The target is the anti-sigma factor antagonist from Cyanophyceae.

Target sequence: MSPNVTVVKPADILDNNKAVSFRRQIIEGAKQASMVLVDFSQVTFMDSSGLGALVLARKEVRNAGSQLYLCSLNHQLQMLFELTSMDQIFDIFTDQEEFKRQYLDPLG

Starting minibinder sequence: PTKKEVLEKLDKLKKEIKEFKKELESQGRHEIALQIQLDFLDWMKRLIEKDGPEEADFWNFFLNLFIDGLKKLKKKLEQ

This is the structural model for those sequences.
Amino acid sequence: MSPNVTVVKPADILDNNKAVSFRRQIIEGAKQASMVLVDFSQVTFMDSSGLGALVLARKEVRNAGSQLYLCSLNHQLQMLFELTSMDQIFDIFTDQEEFKRQYLDPLG
Amino acid sequence: PTKKEVLEKLDKLKKEIKEFKKELESQGRHEIALQIQLDFLDWMKRLIEKDGPEEADFWNFFLNLFIDGLKKLKKKLEQ
């Protein structure tokens, strides 16, 4: 039985050097789970290549029938998402605990 | 929309952002957010030029979001 969520946790600067691996990890996660959560807690900066990889990954995750979620954006990343309107197309959580509370641990 | 129409819309948006950025700089205001938007649009343009015409609706969706975002940013900065 496949796990319910795969966590992808990039680090440092999400730029052109890391964009391909980042997108590949998300796509692989979507094949293994119904939800993919990207944890940005270790990411300090993301350029246009990283943001582009995330956009393309969203398209591919949805094509695979999976769902893509984000969490732990620092203030600079939050501003980047707002300025590019990415906050309107991604489901973004404060941290993994908020995500788990809503989707993985509904309390019973 | 056609690929040509999407690229024209993108170029028009870039001009608008550049003009707004220049206006703010004349007031001593340096909003790094506007340069980030310009860099992202340059990246997007390169992908659109490489894509076939069938991807035009996908990119038009994002350009419309950008246009709405710029309107909101202008209102915020003018207040």

All structures and outcomes described here are computational predictions that have not been tested in the laboratory.

## Candidate 1: E55->R

For E55->R, in helix 3 of the binder, predicted binding to the target was lower. The glutamate had formed a salt bridge with the target's K59, and arginine put a positive charge opposite that lysine. Repulsion is a plausible cause, although the mutant could not be placed reliably on the target, so its contacts are unknown. The starting design remained the parent sequence.

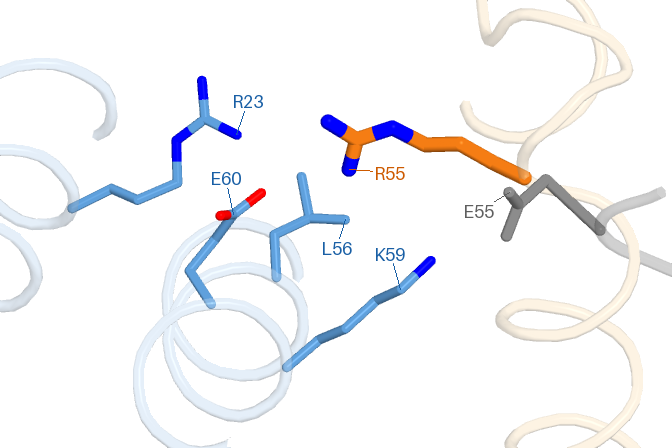
E55->R with the old side chain in gray, the new one in orange, and target residues R23, L56, K59 and E60 in blue. Throughout, dashed lines are the polar contacts of just the one model drawn; the text goes by what most predictions agree on, which may be fewer bonds.

## Candidate 2: F62->I

In the predictions, F62->I seemed favorable to binding when placed in the parent sequence. The phenylalanine, on helix 3, had rested against the target's V55, M86 and I89, of which isoleucine kept only V55. Elsewhere, however, the binder's W59 reached target L56, and its L65 reached target M86.

A smaller side chain that was still hydrophobic may have let the neighboring residues settle onto this nonpolar surface. A mutation is therefore best judged across the whole interface. F62->I was carried forward.

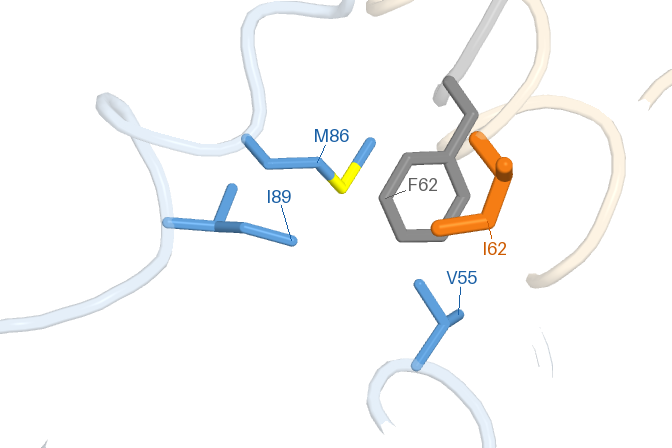
F62->I beside target residues V55, M86 and I89.

## Candidate 3: K76->E

K76->E, near the end of helix 3, weakened predicted affinity for the target. Neither side chain made a lasting contact with it, yet the binder's L65 lost its packing against target M86, and its G69 lost a backbone hydrogen bond to target S85. The charge reversal may have affected how the helix sat, but the contacts do not show how. The mutation was dropped.

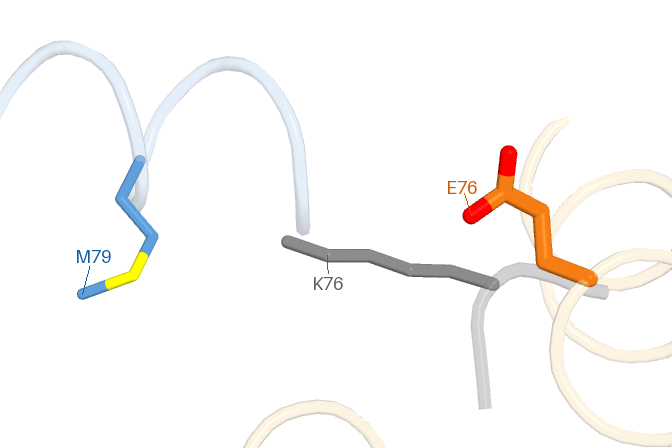
K76->E with target residue M79.

## Candidate 4: F58->V

With F58->V, modelled binding was lower than for the parent sequence. The aromatic ring on helix 3 had lain against the target's V55 and K59, whereas valine made no persistent contact, and the binder shifted on the target. Binder F40 traded target G52 for T84, binder E55 gained packing against target K59, and binder L65 lost its packing against target S85 and M86. Valine was probably too short to support this end of the helix, and F58 was kept.

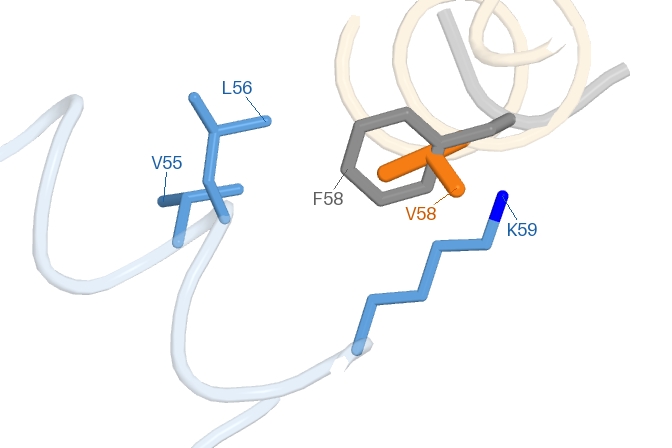
F58->V beside target residues V55, L56 and K59.

## Candidate 5: F40->L

Placed in the parent sequence, F40->L appeared unfavorable to predicted binding. From helix 2, the phenylalanine had spanned the target's S48, L51 and G52, while leucine reached only L51. Small residues such as serine and glycine leave a shallow patch on a helix that a flat ring can cover well. Leucine is also hydrophobic, but presumably lacked the breadth for that job. F40 stayed.

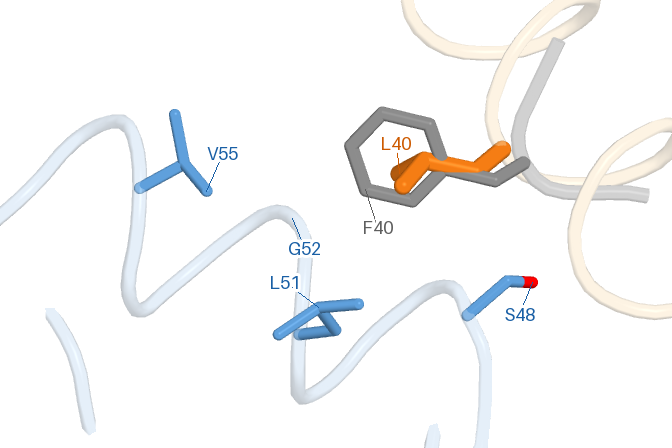
F40->L beside target residues S48, L51, G52 and V55.

## Candidate 6: F58->W

F58->W reduced the computed affinity for the target. Tryptophan lay against the target's V55 and K59, as phenylalanine had, but farther along helix 3 the backbone hydrogen bond between binder G69 and target S85 disappeared. In this parent sequence, making room for the larger ring may have disturbed the fit some distance away. The mutation was not adopted.

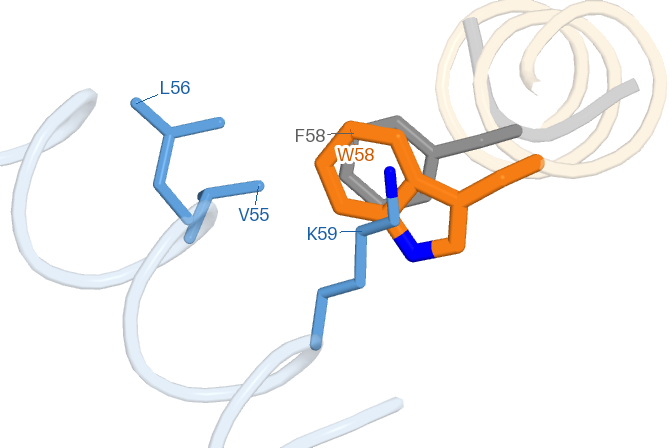
F58->W beside target residues V55, L56 and K59.

## Candidate 7: F66->V

For F66->V, predicted binding to the target was much higher. The phenylalanine, in the middle of helix 3, had pressed against the target's T84 and M86, while valine only grazed T84. The gains came on helix 2, where binder I36 now met target L83, and binder F40 added a backbone hydrogen bond to target S48 and packing against T84. In exchange, F40 lost target G52, and binder F58 lost target V55.

One reading is that the bulky ring had acted as a wedge, holding helix 2 away from the target's L83 and T84. A residue can touch the target and still be too large for its place. F66->V joined F62->I in the parent sequence.

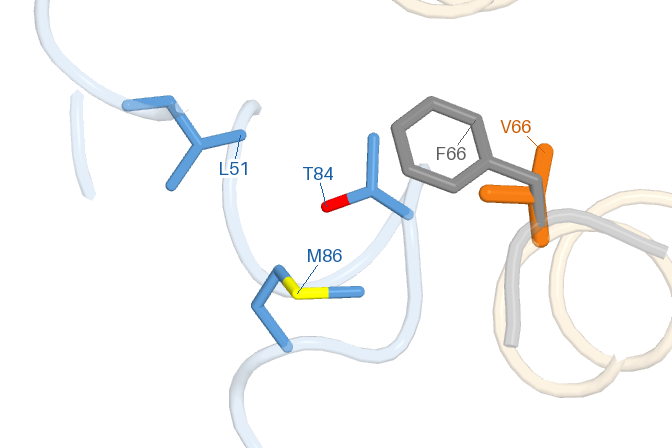
F66->V beside target residues L51, T84 and M86.

## Candidate 8: L70->Y

In the new parent sequence, L70->Y seemed inconsequential for modelled binding. Neither leucine nor tyrosine engaged the target consistently from this helix 3 position, which may be why the larger, more polar side chain was tolerated. Binder F40 picked up a contact with target M86, to no evident benefit. L70 was retained.

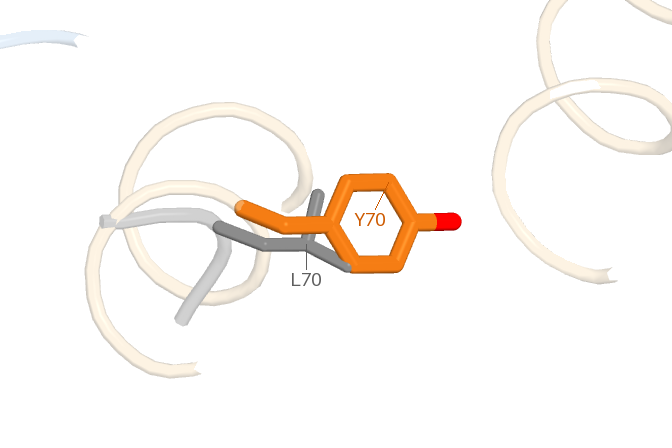
L70->Y, with no target residue near enough to be drawn.

## Candidate 9: D68->H

D68->H left predicted affinity about as it was. The aspartate on helix 3 had only brushed the target's S85 and Q88, and histidine formed a hydrogen bond with Q88. Polar groups give up bonds to water in order to pair with each other, which could explain why the new bond brought no clear gain. The parent sequence was unchanged.

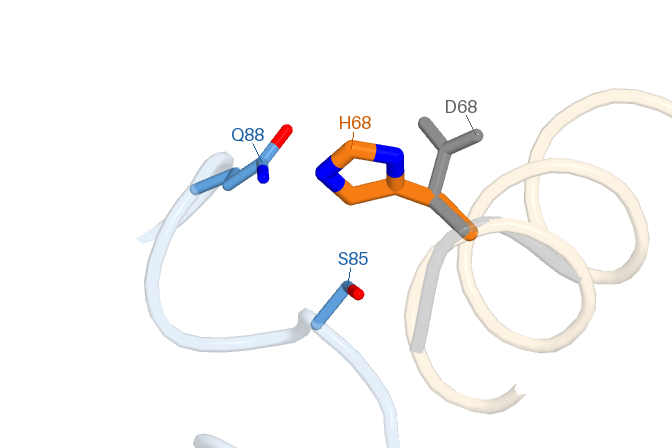
D68->H beside target residues S85 and Q88.

## Candidate 10: Q27->E

For Q27->E, computed binding held steady. The position belongs to helix 1, which lay outside the interface, and neither residue had a stable contact with the target. Glutamate has nearly the shape of glutamine, and its added charge apparently had no partner to attract or repel there. The mutation was set aside.

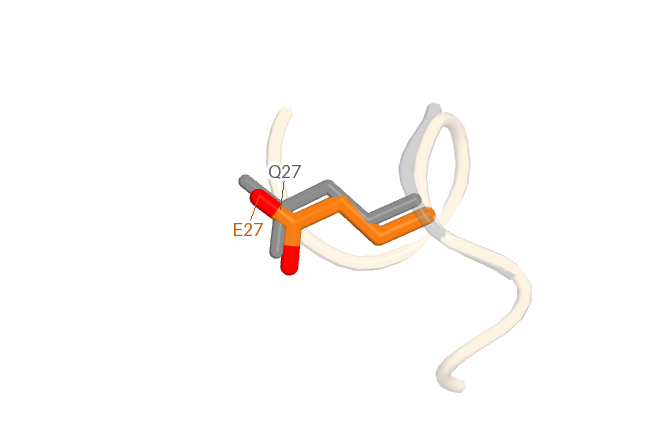
Q27->E, with no target residue close enough to show.

## Candidate 11: G69->F

G69->F appeared strongly unfavorable to predicted binding when introduced into the parent sequence. This helix 3 glycine had made a backbone hydrogen bond to the target's S85, which gave way to packing of the new ring against target E82 and L83. One turn away, binder L65 lost its packing against target S85, M86 and I89. New contacts from binder F40, E55 and F58 to target M86, K59 and V55, respectively, did not compensate.

Having no side chain, glycine probably allowed the helix to come close to the target's S85 loop, and a large ring would force the two apart. G69 was kept.

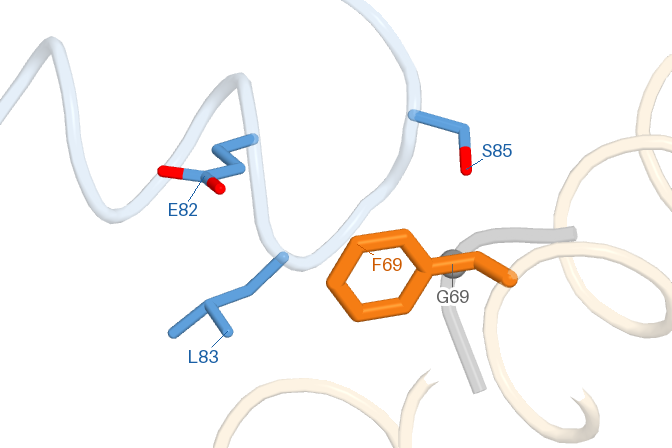
G69->F beside target residues E82, L83 and S85.

## Candidate 12: L47->Q

L47->Q, on helix 2, improved predicted affinity for the target. Both leucine and glutamine made only glancing contact with the target's L56, so the contacts do not explain the gain. A polar side chain may simply suit the rim of the interface, where it could remain partly in water. L47->Q was carried forward along with F62->I and F66->V.

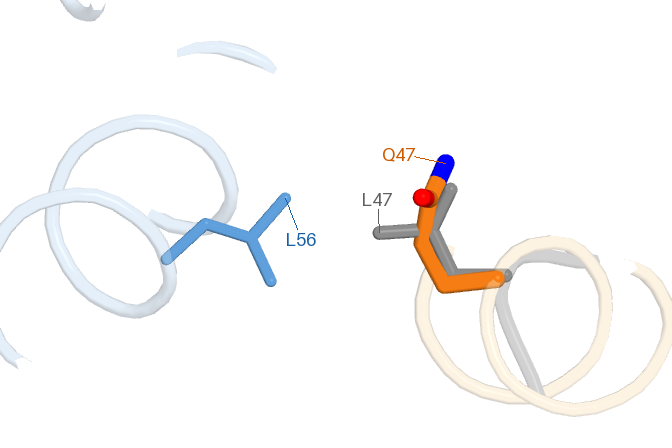
L47->Q beside target residue L56.

## Candidate 13: E19->D

With E19->D, predicted binding stayed level with that of the updated parent sequence. The mutation shortened a helix 1 side chain while keeping its negative charge. Neither version held a contact with the target, so the interface presumably had little to respond to. E19 remained.

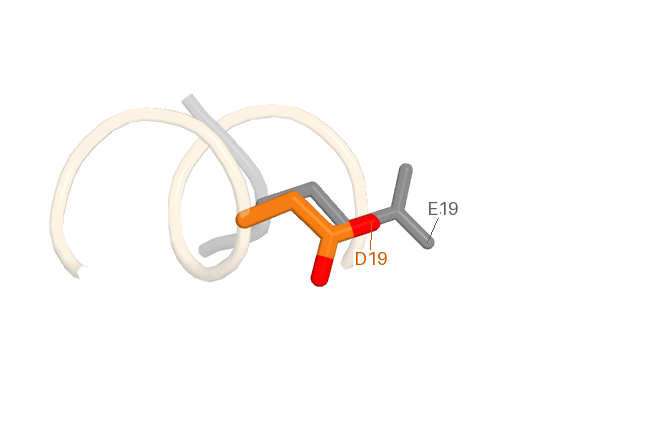
E19->D, with no target residue within drawing range.

## Candidate 14: E55->Q

E55->Q seemed to make little difference to computed binding. The salt bridge with the target's K59 became a hydrogen bond to the same lysine. Set beside the poorer result for arginine in the starting design, this suggests that a negative charge is optional at binder position 55, while a positive one is unwelcome. The parent sequence kept E55.

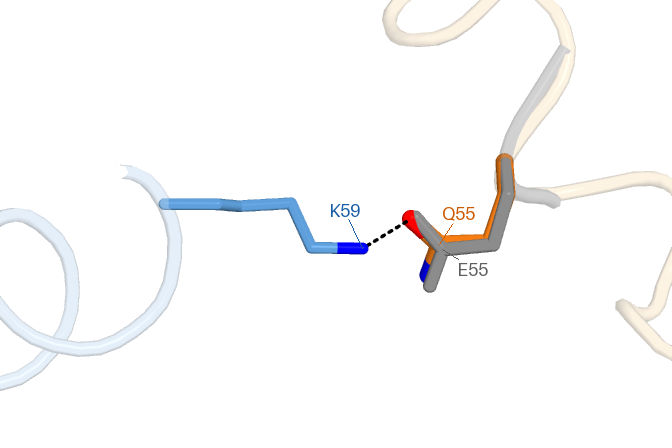
E55->Q beside target residue K59.

## Candidate 15: F61->G

F61->G left modelled affinity essentially unchanged. The phenylalanine on helix 3 had leaned on the target's I89, and glycine offered no replacement contact. Removing a whole aromatic ring might look costly, but binder L65 also covered I89 and may have made F61 largely redundant. With no gain to show, the mutation was not kept.

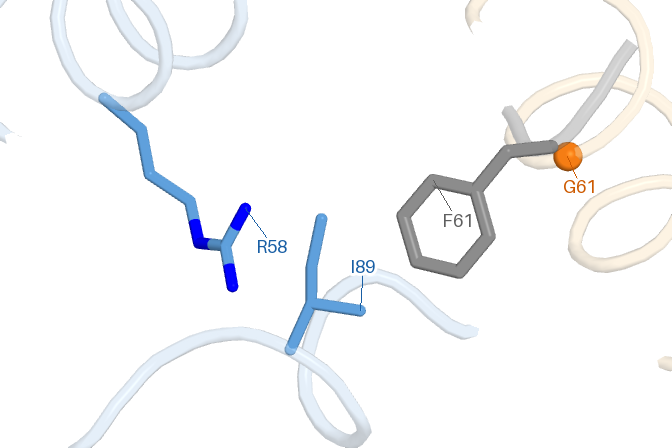
F61->G beside target residues R58 and I89.

## Candidate 16: E55->D

For E55->D, expected binding to the target was steady. Although shorter than glutamate, aspartate preserved the salt bridge with the target's K59, so the exact reach of the acid seemed to matter little against a flexible lysine. Binder F58 regained target V55 and binder D68 formed a hydrogen bond with target Q88, without a clear net benefit. The parent sequence stood.

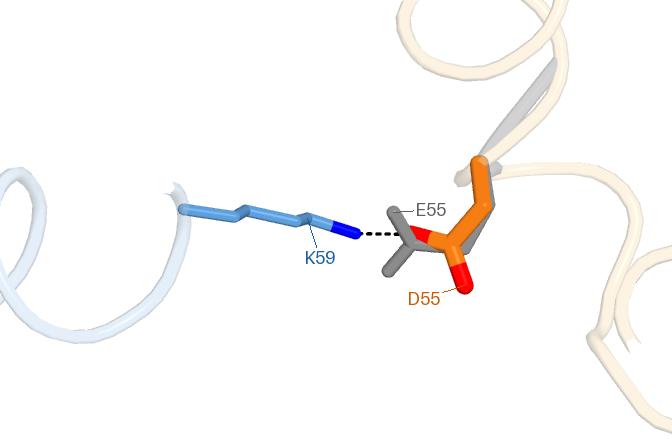
E55->D beside target residue K59.

## Candidate 17: F58->W

F58->W, placed in a parent sequence that now included F66->V and L47->Q, appeared inconsequential for predicted binding. Phenylalanine had been resting only on the target's K59. Tryptophan covered V55 and L56 as well, while binder I62 lost its own contact with V55, so gain and loss may have cancelled out.

The same mutation had fared worse in candidate 6, a reminder that an outcome can depend on the surrounding sequence. F58 was again retained.

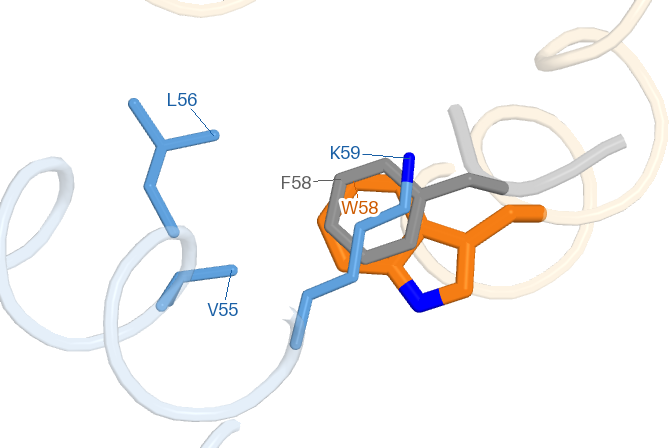
F58->W with target residues V55, L56 and K59.

## Candidate 18: S26->K

S26->K left computed affinity about where it was. Neither serine nor the longer, positively charged lysine made a sustained contact with the target. Like the other helix 1 mutations, it was probably too far from the interface to matter, and it was not carried forward.

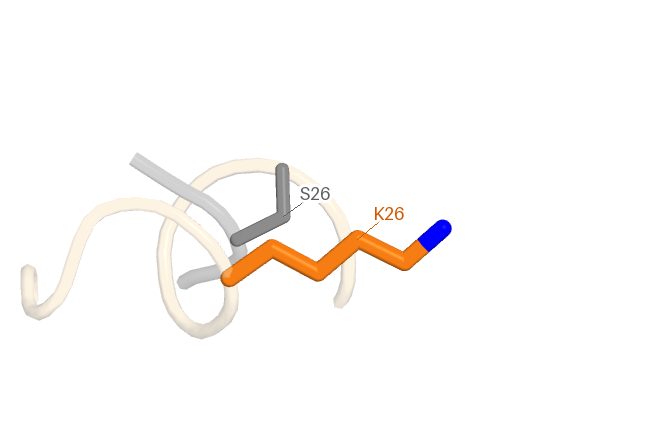
S26->K, with no target residue near enough to appear.

## The final design and what the target favors

The best design in the series was candidate 12, which carried L47->Q, F62->I and F66->V. It ranked far above the starting design in predicted binding, and its interface was modelled with confidence.

Final sequence: PTKKEVLEKLDKLKKEIKEFKKELESQGRHEIALQIQLDFLDWMKRQIEKDGPEEADFWNFILNLVIDGLKKLKKKLEQ

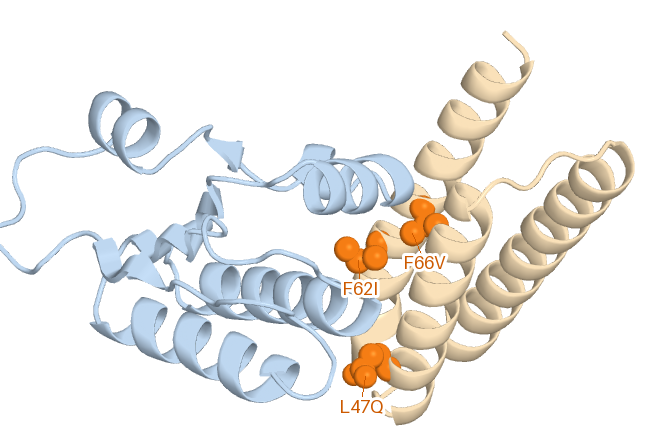
The whole final complex, with the target in pale blue, the binder in pale orange and the side chains that differ from the start as orange spheres.

The predictions favor a binder that lays helices 2 and 3 closely over a largely hydrophobic surface. On helix 2, A33 and I36 meet the target's L83, and Q37 hydrogen bonds to its backbone. Binder F40 covers target S48, L51 and T84, and binder W43 covers target G52 and L56. On helix 3, F58, W59, I62 and L73 meet the target's K59, L56, V55 and L83, respectively, while binder L65 sits among target S85, M86, Q88 and I89. Several of these positions, including L65, were never mutated, so their importance is inferred from contacts.

Among the binder positions tested, the predictions favor aromatic rings at 40 and 58, with no advantage for tryptophan at 58. They favor compact, branched hydrophobic residues at 62 and especially 66, and glycine at 69, where the backbone bonds to target S85. At the rim, glutamine is preferred to leucine at 47, and glutamate, aspartate or glutamine serves at 55, opposite target K59. The mutations tried at 61, 68, 70 and on helix 1 made little difference.

The changes to avoid, as modelled, are a large ring at 62, 66 or 69, a smaller aliphatic residue at 40 or 58, a positive charge at 55 and glutamate at 76. Overall, the predictions favor side chains sized so that both helices can fit against the target together, even when an individual residue gives up some contact.